# A nanobody against a YCII-related domain

The target is a YCII-related domain-containing protein from the Terrabacteria group, and the sequence shown may be one domain of it.

Target sequence: MPSWIYLLHPPRPDFAATMTDEESTVFGEHFAYLQQLLADGVLVLAGPTLGTVNTGIAVFEAPDEAAARAVMEADPTIVHGVVTGELREMRVSLLRGRD

Starting nanobody: DVQLVESGGGLVQAGGSLRLSCAASGFTFKKYVMYWGRQAPGKGREWVSFISPDSDFTAYASSVKGRFTISRDNAKNTLYLQMNNLKPEDTALYYCAKLVVEKGFYYTESWGQGTQVTVSS

Modelled complex:
């Protein structure tokens, strides 16, 4: 099963420190979406970078690029237009617990 | 104080249905993502379903998709789970939860005490 990463680019620096109530609500939906992907065996790992630049990352499995893009585009942060998304195919060369 | 009180559990035959309710108080219910989780004896917690504040986004664990339906009534501060075609493997303590993402990406969860669902074969 091919592996993919999607990157979520927040709208401004210091996003985590300055989230509005509306943005926090959308990120609650986002976290729940990632929990679904994890429970369904799709998600490998996810989390944001900390500090002034808060890039979200999600590493996951999908059979092809169309399926991978559907996973990224269904993320509530993308659906609500809070962040912009970037999708790349990747190889998970090492993973703790697998290797 | 956040309070979440589940009800509607019970003993049911396989193939039967139950409707769970979760009464919420102590917070502005309509602002938050809500979800149902469950825990079978001797097993870890498993998420079941979640619903966005305005119900425009719902999702289900693959094990319950097509059988369970999450809904909410923001006027009554109540979350629901309609469970159809129940199977013995659905036997668990079912709890509702409030999920919040705060500034700095701190995640907080508040859970109810749960309501027991037992499905006999």
């Amino acid at each position: 099963m091919p592996s993919w990463i999607y990157l979520l680019h927040p709208p401004r620096p210091d996003f985590a420190a300055t989230m509005t109530d509306e943005e926090s609500t959308v990120f609650g939906e986002h976290f729940a979406y990632l929990q679904q992907l994890l429970a369904d065996g799709v998600l490998v790992l996810a989390g944001p970078t900390l500090g002034t630049v808060n890039t979200g990352i999600a590493v996951f499995e999908a059979p092809d690029e169309a399926a991978a893009r559907a996973v990224m585009e269904a993320d509530p942060t993308i659906v609500h237009g809070v962040v912009t998304g970037e999708l790349r195919e990747m190889r998970v060369s090492l993973l703790r617990g697998r290797d | 104080d956040v309070q979440l009180v589940e009800s509607g559990g019970g003993l049911v035959q396989a193939g039967g249905s139950l409707r769970l309710s979760c009464a919420a108080s102590g917070f502005t219910f309509k602002k938050y993502v809500m979800y149902w989780g469950r825990q079978a004896p001797g097993k870890g917690r498993e998420w079941v379903s979640f619903i966005s504040p305005d119900s425009d986004f719902t999702a289900y664990a693959s094990s319950v998709k097509g059988r369970f339906t999450i809904s909410r009534d923001n006027a009554k501060n109540t979350l629901y789970l309609q469970m159809n075609n129940l199977k013995p493997e659905d036997t668990a303590l079912y709890y509702c939860a409030k999920l919040v993402v705060e500034k700095g990406f701190y995640y907080t969860e508040s859970w109810g005490q749960g309501t027991q669902v037992t499905v006999s074969s």

The site is mostly helical, covering target residues F15 to A17, much of the stretch from S24 to D40, and P76, with M19, P48, L50 and N54 in loops. Numbering is sequential along each chain and follows no antibody scheme. All structures and outcomes here come from computational prediction, not measurement. Each round mutates the reference, the best binder so far.

## CDR2 and CDR3 along the helical surface

Round 1 combines P to D at position 53 with L to V at position 99, and is predicted to weaken binding. In the reference, P53 in CDR2 rests on target T25 and E29, and L99 in CDR3 on target G28 and F31. The variant cannot be placed reliably, so charge repulsion from E29 and valine's shorter reach are only possible causes.

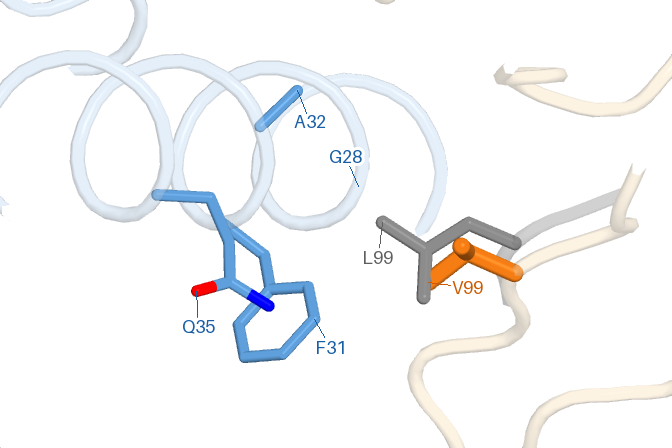
L to V at position 99 near target G28, F31, A32 and Q35, with the old side chain gray, the new one orange and target residues blue. Dashes in these pictures mark polar contacts in a single prediction; only those that persist from model to model count as bonds in the text.

In round 2, V to S at position 101 and G to W at position 104 are predicted to weaken binding greatly. Binder V101 touches target F27 and G28 and makes a backbone hydrogen bond to S24, while binder G104 bonds backbone to backbone with target A16. No dependable pose emerges; lost nonpolar packing or tryptophan's bulk could be responsible.

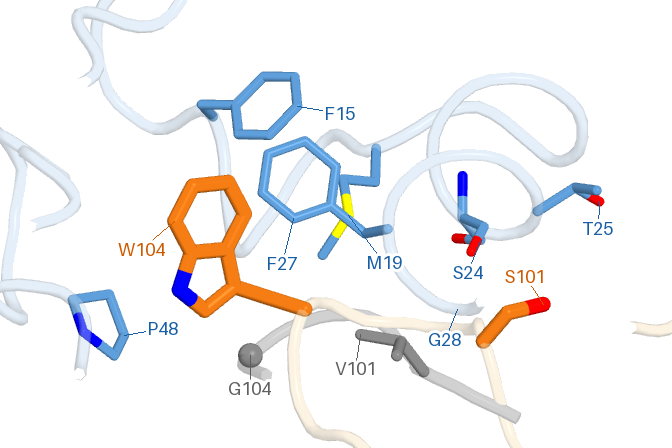
V to S at position 101 and G to W at position 104, overlaid on the earlier pose, near target M19, S24 and F27.

Round 3 makes L to N at position 99 alone, and predicted binding weakens sharply. The variant's placement is uncertain, but a polar amide probably substitutes poorly for leucine against target G28 and the F31 ring.

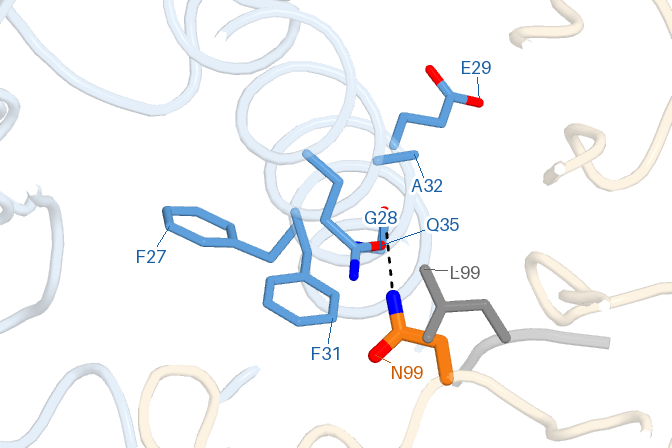
L to N at position 99 near target F27, G28, F31 and A32.

Round 4 pairs S to D at position 52 with Y to G at position 107, and is predicted to weaken binding considerably. Binder S52 lies against target E29, and binder Y107 against target F31. The new contacts are unresolved, though aspartate would put two negative charges together and glycine removes an aromatic ring.

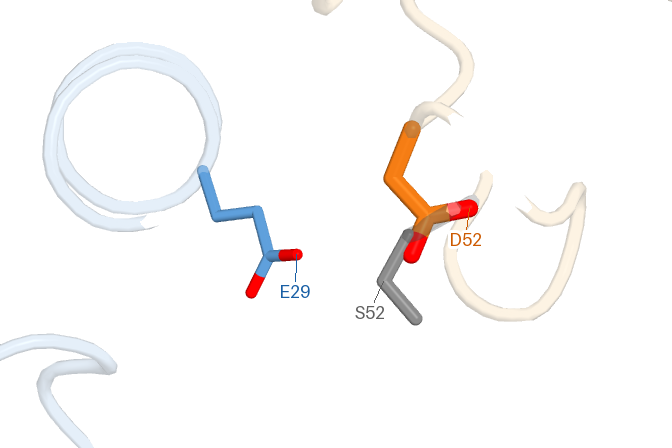
S to D at position 52 beside target E29.

With V to F at position 101 and G to N at position 104, round 5 gives weaker predicted binding. Without a trustworthy pose, it is unclear whether the packing on target F27 and G28 or the bond to target A16 survives.

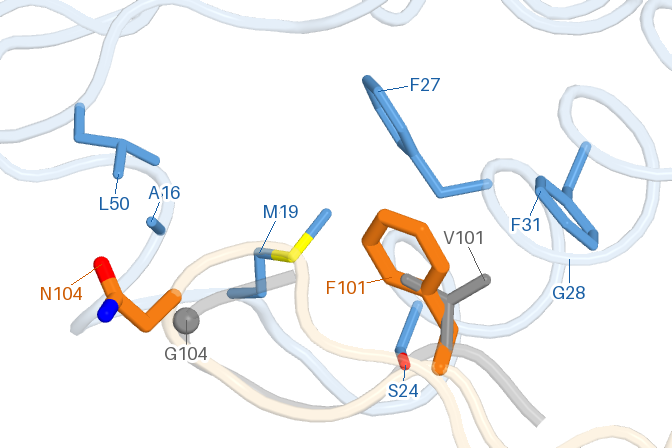
V to F at position 101 and G to N at position 104 near target A16, F27 and G28.

Round 6, S to G at position 55, leaves predicted binding about the same. Neither residue holds a steady target contact. Elsewhere, binder K65 gains a salt bridge to target D40 and binder D56 no longer sits near the like charge of target E29, while some packing on target Y33 and Q35 disappears. These shifts may cancel, and the starting design remains the reference.

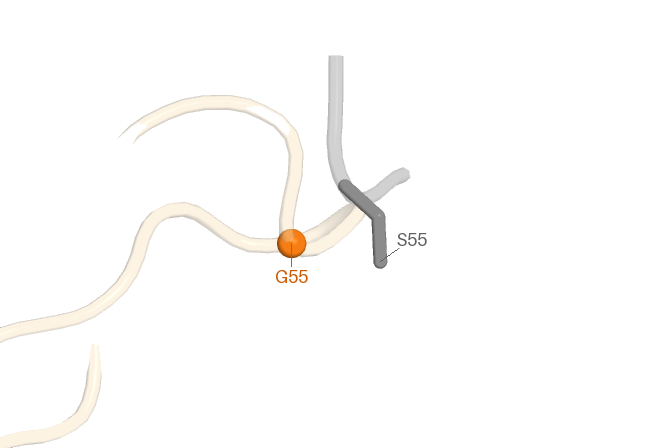
S to G at position 55, with no target residue close enough to draw.

## Around target E29, A32 and Y33

Round 7 changes F to G at position 50 and is predicted to strengthen binding greatly. Binder F50 leans on target A32 and Y33, whereas glycine makes no lasting contact. However, binder Y35 now reaches target A32, and binder F57 reaches target E29. Removing the ring plausibly lets these neighbours settle onto the helix. That apparently outweighs the contacts lost by binder W47 and P53, with target A39 and E29 respectively, and the approach of binder D54 to E29's like charge. The mutation is carried forward.

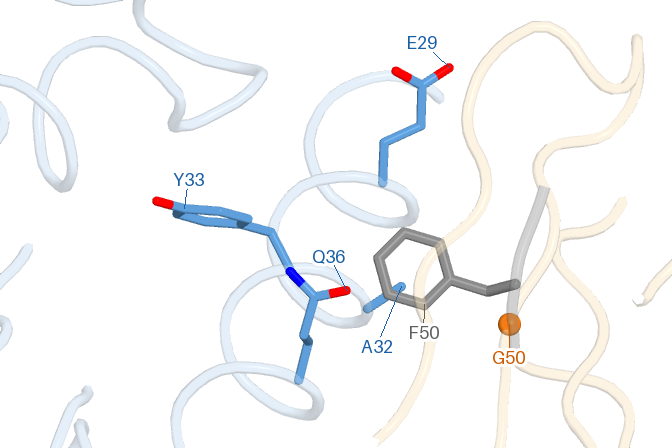
F to G at position 50 near target E29, A32, Y33 and Q36.

In round 8, S to G at position 52 and K to P at position 103 are predicted to strengthen binding. Binder G52 only grazes target E29, where serine packs, and P103 keeps lysine's contact with target A17. Extra room near the helix or a stiffer CDR3 might help, but the two effects are not separated. Both mutations enter the reference.

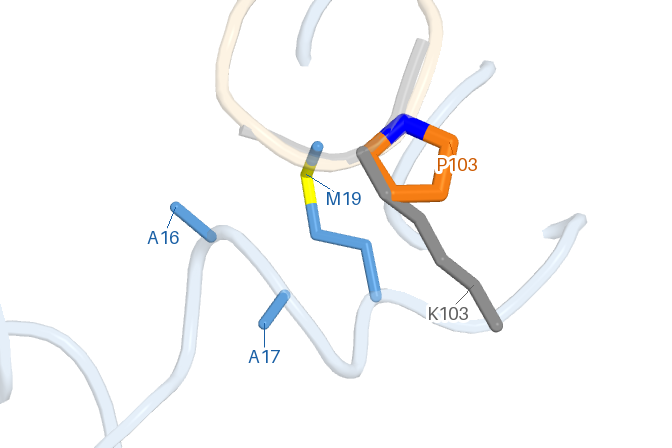
K to P at position 103 near target A16, A17 and M19.

Round 9 introduces P to Y at position 53 and F to L at position 57, and predicted binding is much weaker. Tyrosine retains proline's contacts with target T25 and E29 and adds a backbone hydrogen bond to E29. Binder F57 spans target E29, A32, Y33 and P76, but leucine misses A32 and P76. Binder Y35, W47 and S62 also lose contacts with target A32, Q36 and D40, respectively. New polar links to target Q35 and D40 seem not to compensate.

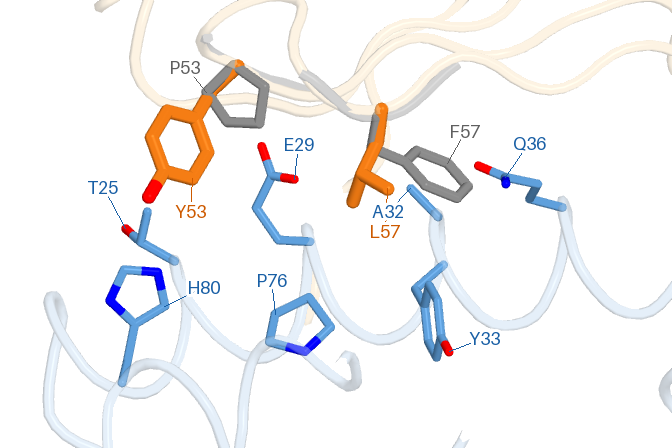
P to Y at position 53 and F to L at position 57, with the old binder overlaid on the new pose, near target T25, E29, Y33 and P76.

Round 10, V to K at position 33 with Y to W at position 35, is predicted to weaken binding severely. In CDR1, V33 fits against target G28 and E29, and Y35 against target A32. The variant finds no reliable placement, and either larger side chain may crowd the helix.

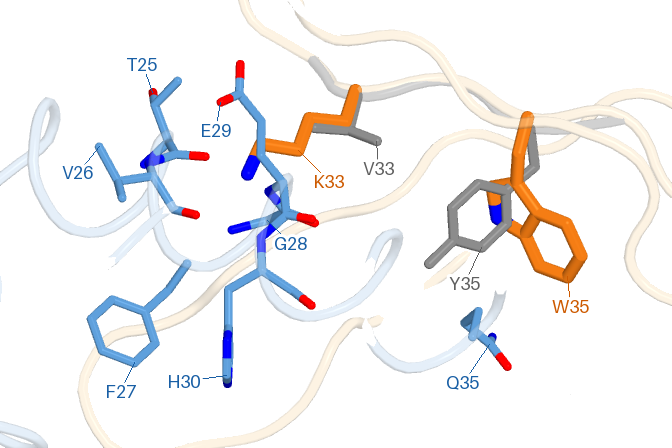
V to K at position 33 and Y to W at position 35, overlaid on the earlier pose, near target G28, E29 and Q35.

## The CDR3 tip and its CDR1 and CDR2 neighbours

Round 11 tests V to F at position 101 alone, which is predicted to weaken binding. Valine in this reference touches target F27; phenylalanine touches G28 as well, and binder W47 gains a hydrogen bond to target Q35. Yet binder Y35 comes off target A32, suggesting that the larger ring shifts how the binder sits.

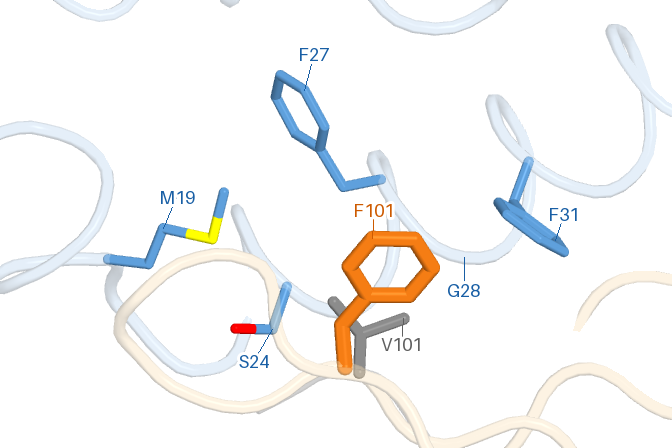
V to F at position 101 near target S24, F27, G28 and F31.

In round 12, F to R at position 57 and G to L at position 104 bring a large predicted weakening of binding. The pose is uncertain, as is the fate of the backbone bond to target A16. Arginine might pair with target E29, but probably cannot reproduce the ring's fit against target A32, Y33 and P76.

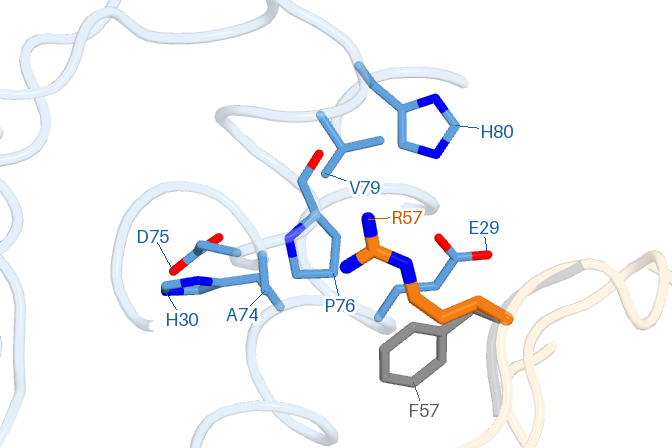
F to R at position 57, overlaid on the earlier pose, near target E29, H30 and P76.

Round 13 joins S to G at position 55 with V to T at position 100, and is predicted to strengthen binding. Neither position steadily touches the target before or after, so contacts do not explain the gain. The neutral result of round 6 points toward T100, although that was a different background. Both mutations are kept.

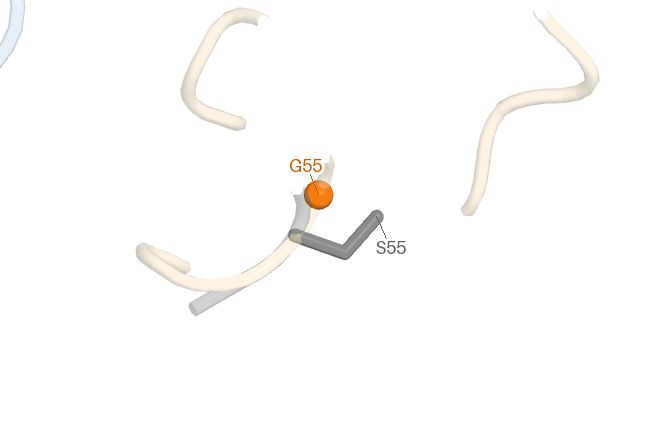
S to G at position 55, with no target residue within drawing range.

Round 14, G to Y at position 104, makes essentially no difference to predicted binding. The backbone bond to target A16 persists, and the ring adds contact with target A17. The reference keeps glycine, but bulk is evidently tolerable here, which cautions against blaming position 104 for the earlier paired losses.

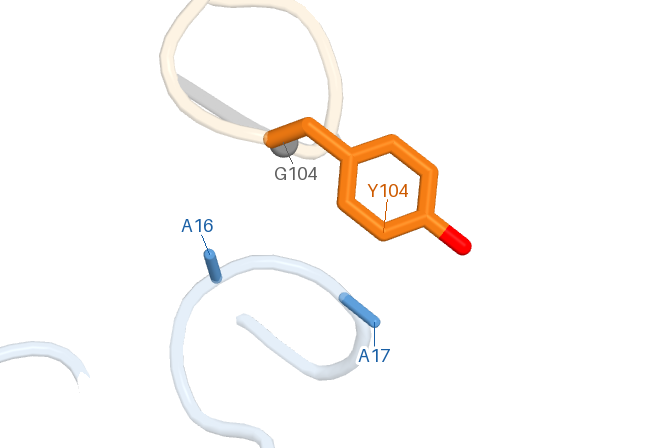
G to Y at position 104 beside target A16 and A17.

Round 15 makes P to F at position 103 and Y to I at position 107, and is predicted to weaken binding substantially. Proline only brushes target A16 and A17, while phenylalanine rests on target M19. Isoleucine, like tyrosine, contacts target F31. The contacts show no obvious loss, so proline's rigidity or tyrosine's ring may be what matters.

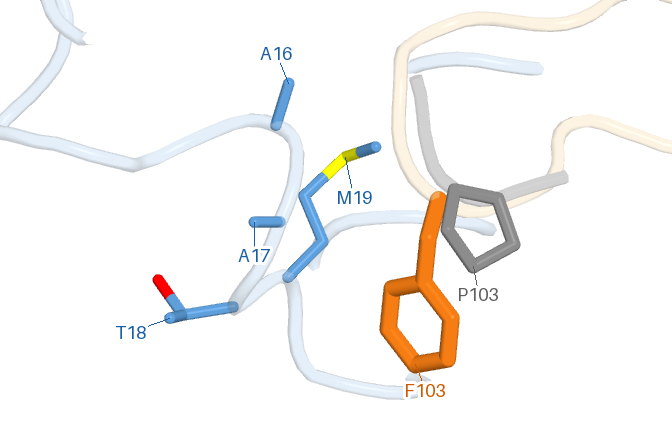
P to F at position 103 near target A16, A17 and M19.

In round 16, G to I at position 104 and F to N at position 105 are predicted to weaken binding. Isoleucine preserves the backbone bond and adds packing on target A16 and A17. Binder F105 nestles among target F15, A16, M19, F27, P48 and N54, whereas asparagine reaches only F27 and P48. Underfilling this largely hydrophobic pocket is the likelier cause, though it is not isolated.

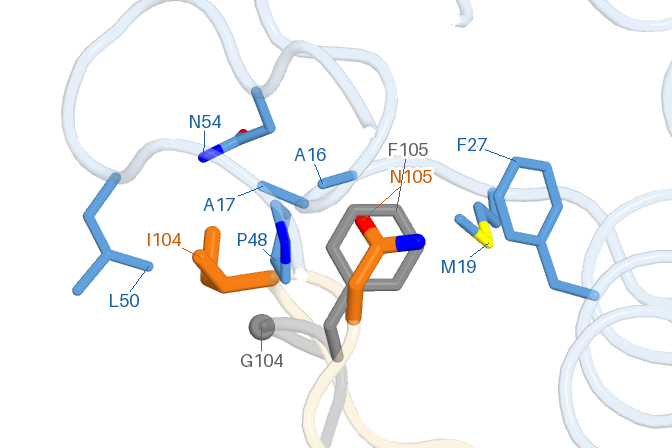
G to I at position 104 and F to N at position 105 near target A16, M19, F27 and P48.

Round 17 combines Y to L at position 35 with F to N at position 57, and predicted binding weakens steeply. Leucine gives up target A32 and merely skims target Q35, while asparagine holds none of phenylalanine's contacts. Binder W47 and S62 lose their links to target Q36 and D40. A salt bridge from binder K65 to target D40 and less repulsion at target E29 appear insufficient to offset this.

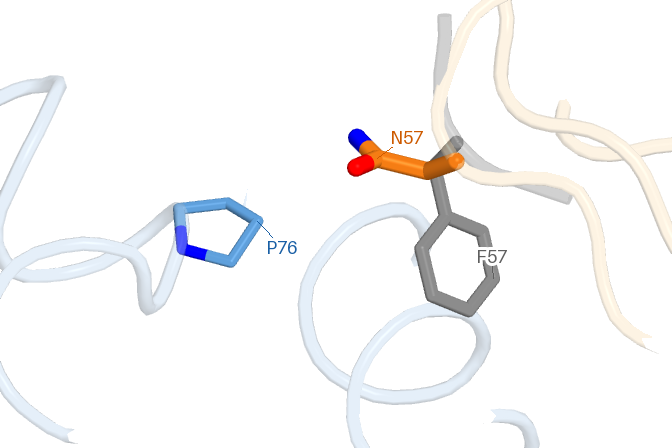
F to N at position 57, with the old binder overlaid on the new pose, near target P76.

## The whole interface

The best design is the reference from round 13, carrying G50, G52, G55, T100 and P103. Its interface is modelled with confidence, and it is predicted to bind far more strongly than the start.

Final nanobody: DVQLVESGGGLVQAGGSLRLSCAASGFTFKKYVMYWGRQAPGKGREWVSGIGPDGDFTAYASSVKGRFTISRDNAKNTLYLQMNNLKPEDTALYYCAKLTVEPGFYYTESWGQGTQVTVSS

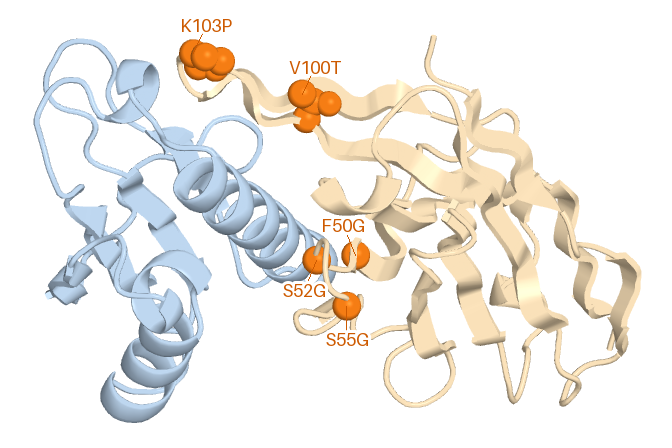
The final complex, with the target pale blue, the binder pale orange and side chains that differ from the start as orange spheres.

The predictions favor nonpolar and aromatic coverage of this helical surface. In CDR3, that means leucine at 99 against target G28 and F31, a compact valine at 101 against target F27, and probably rings at 105 in the hydrophobic pocket and at 107 beside target F31. Binder Y35 and F57 cover the region around target A32, apparently helped by the room that glycine leaves at 50, with compact V33 and P53 alongside. Binder E109, Y60 and S62 add hydrogen bonds to target Q35, Q36 and D40, respectively. Position 104 bonds through its backbone and accepts glycine or tyrosine.

Single mutations argue against phenylalanine at 50 or 101 and a polar amide at 99. Paired mutations argue, less firmly, against acids at 52 or 53 near target E29, larger residues at binder positions 33 and 35, and giving up the rings at 35, 57, 105 or 107.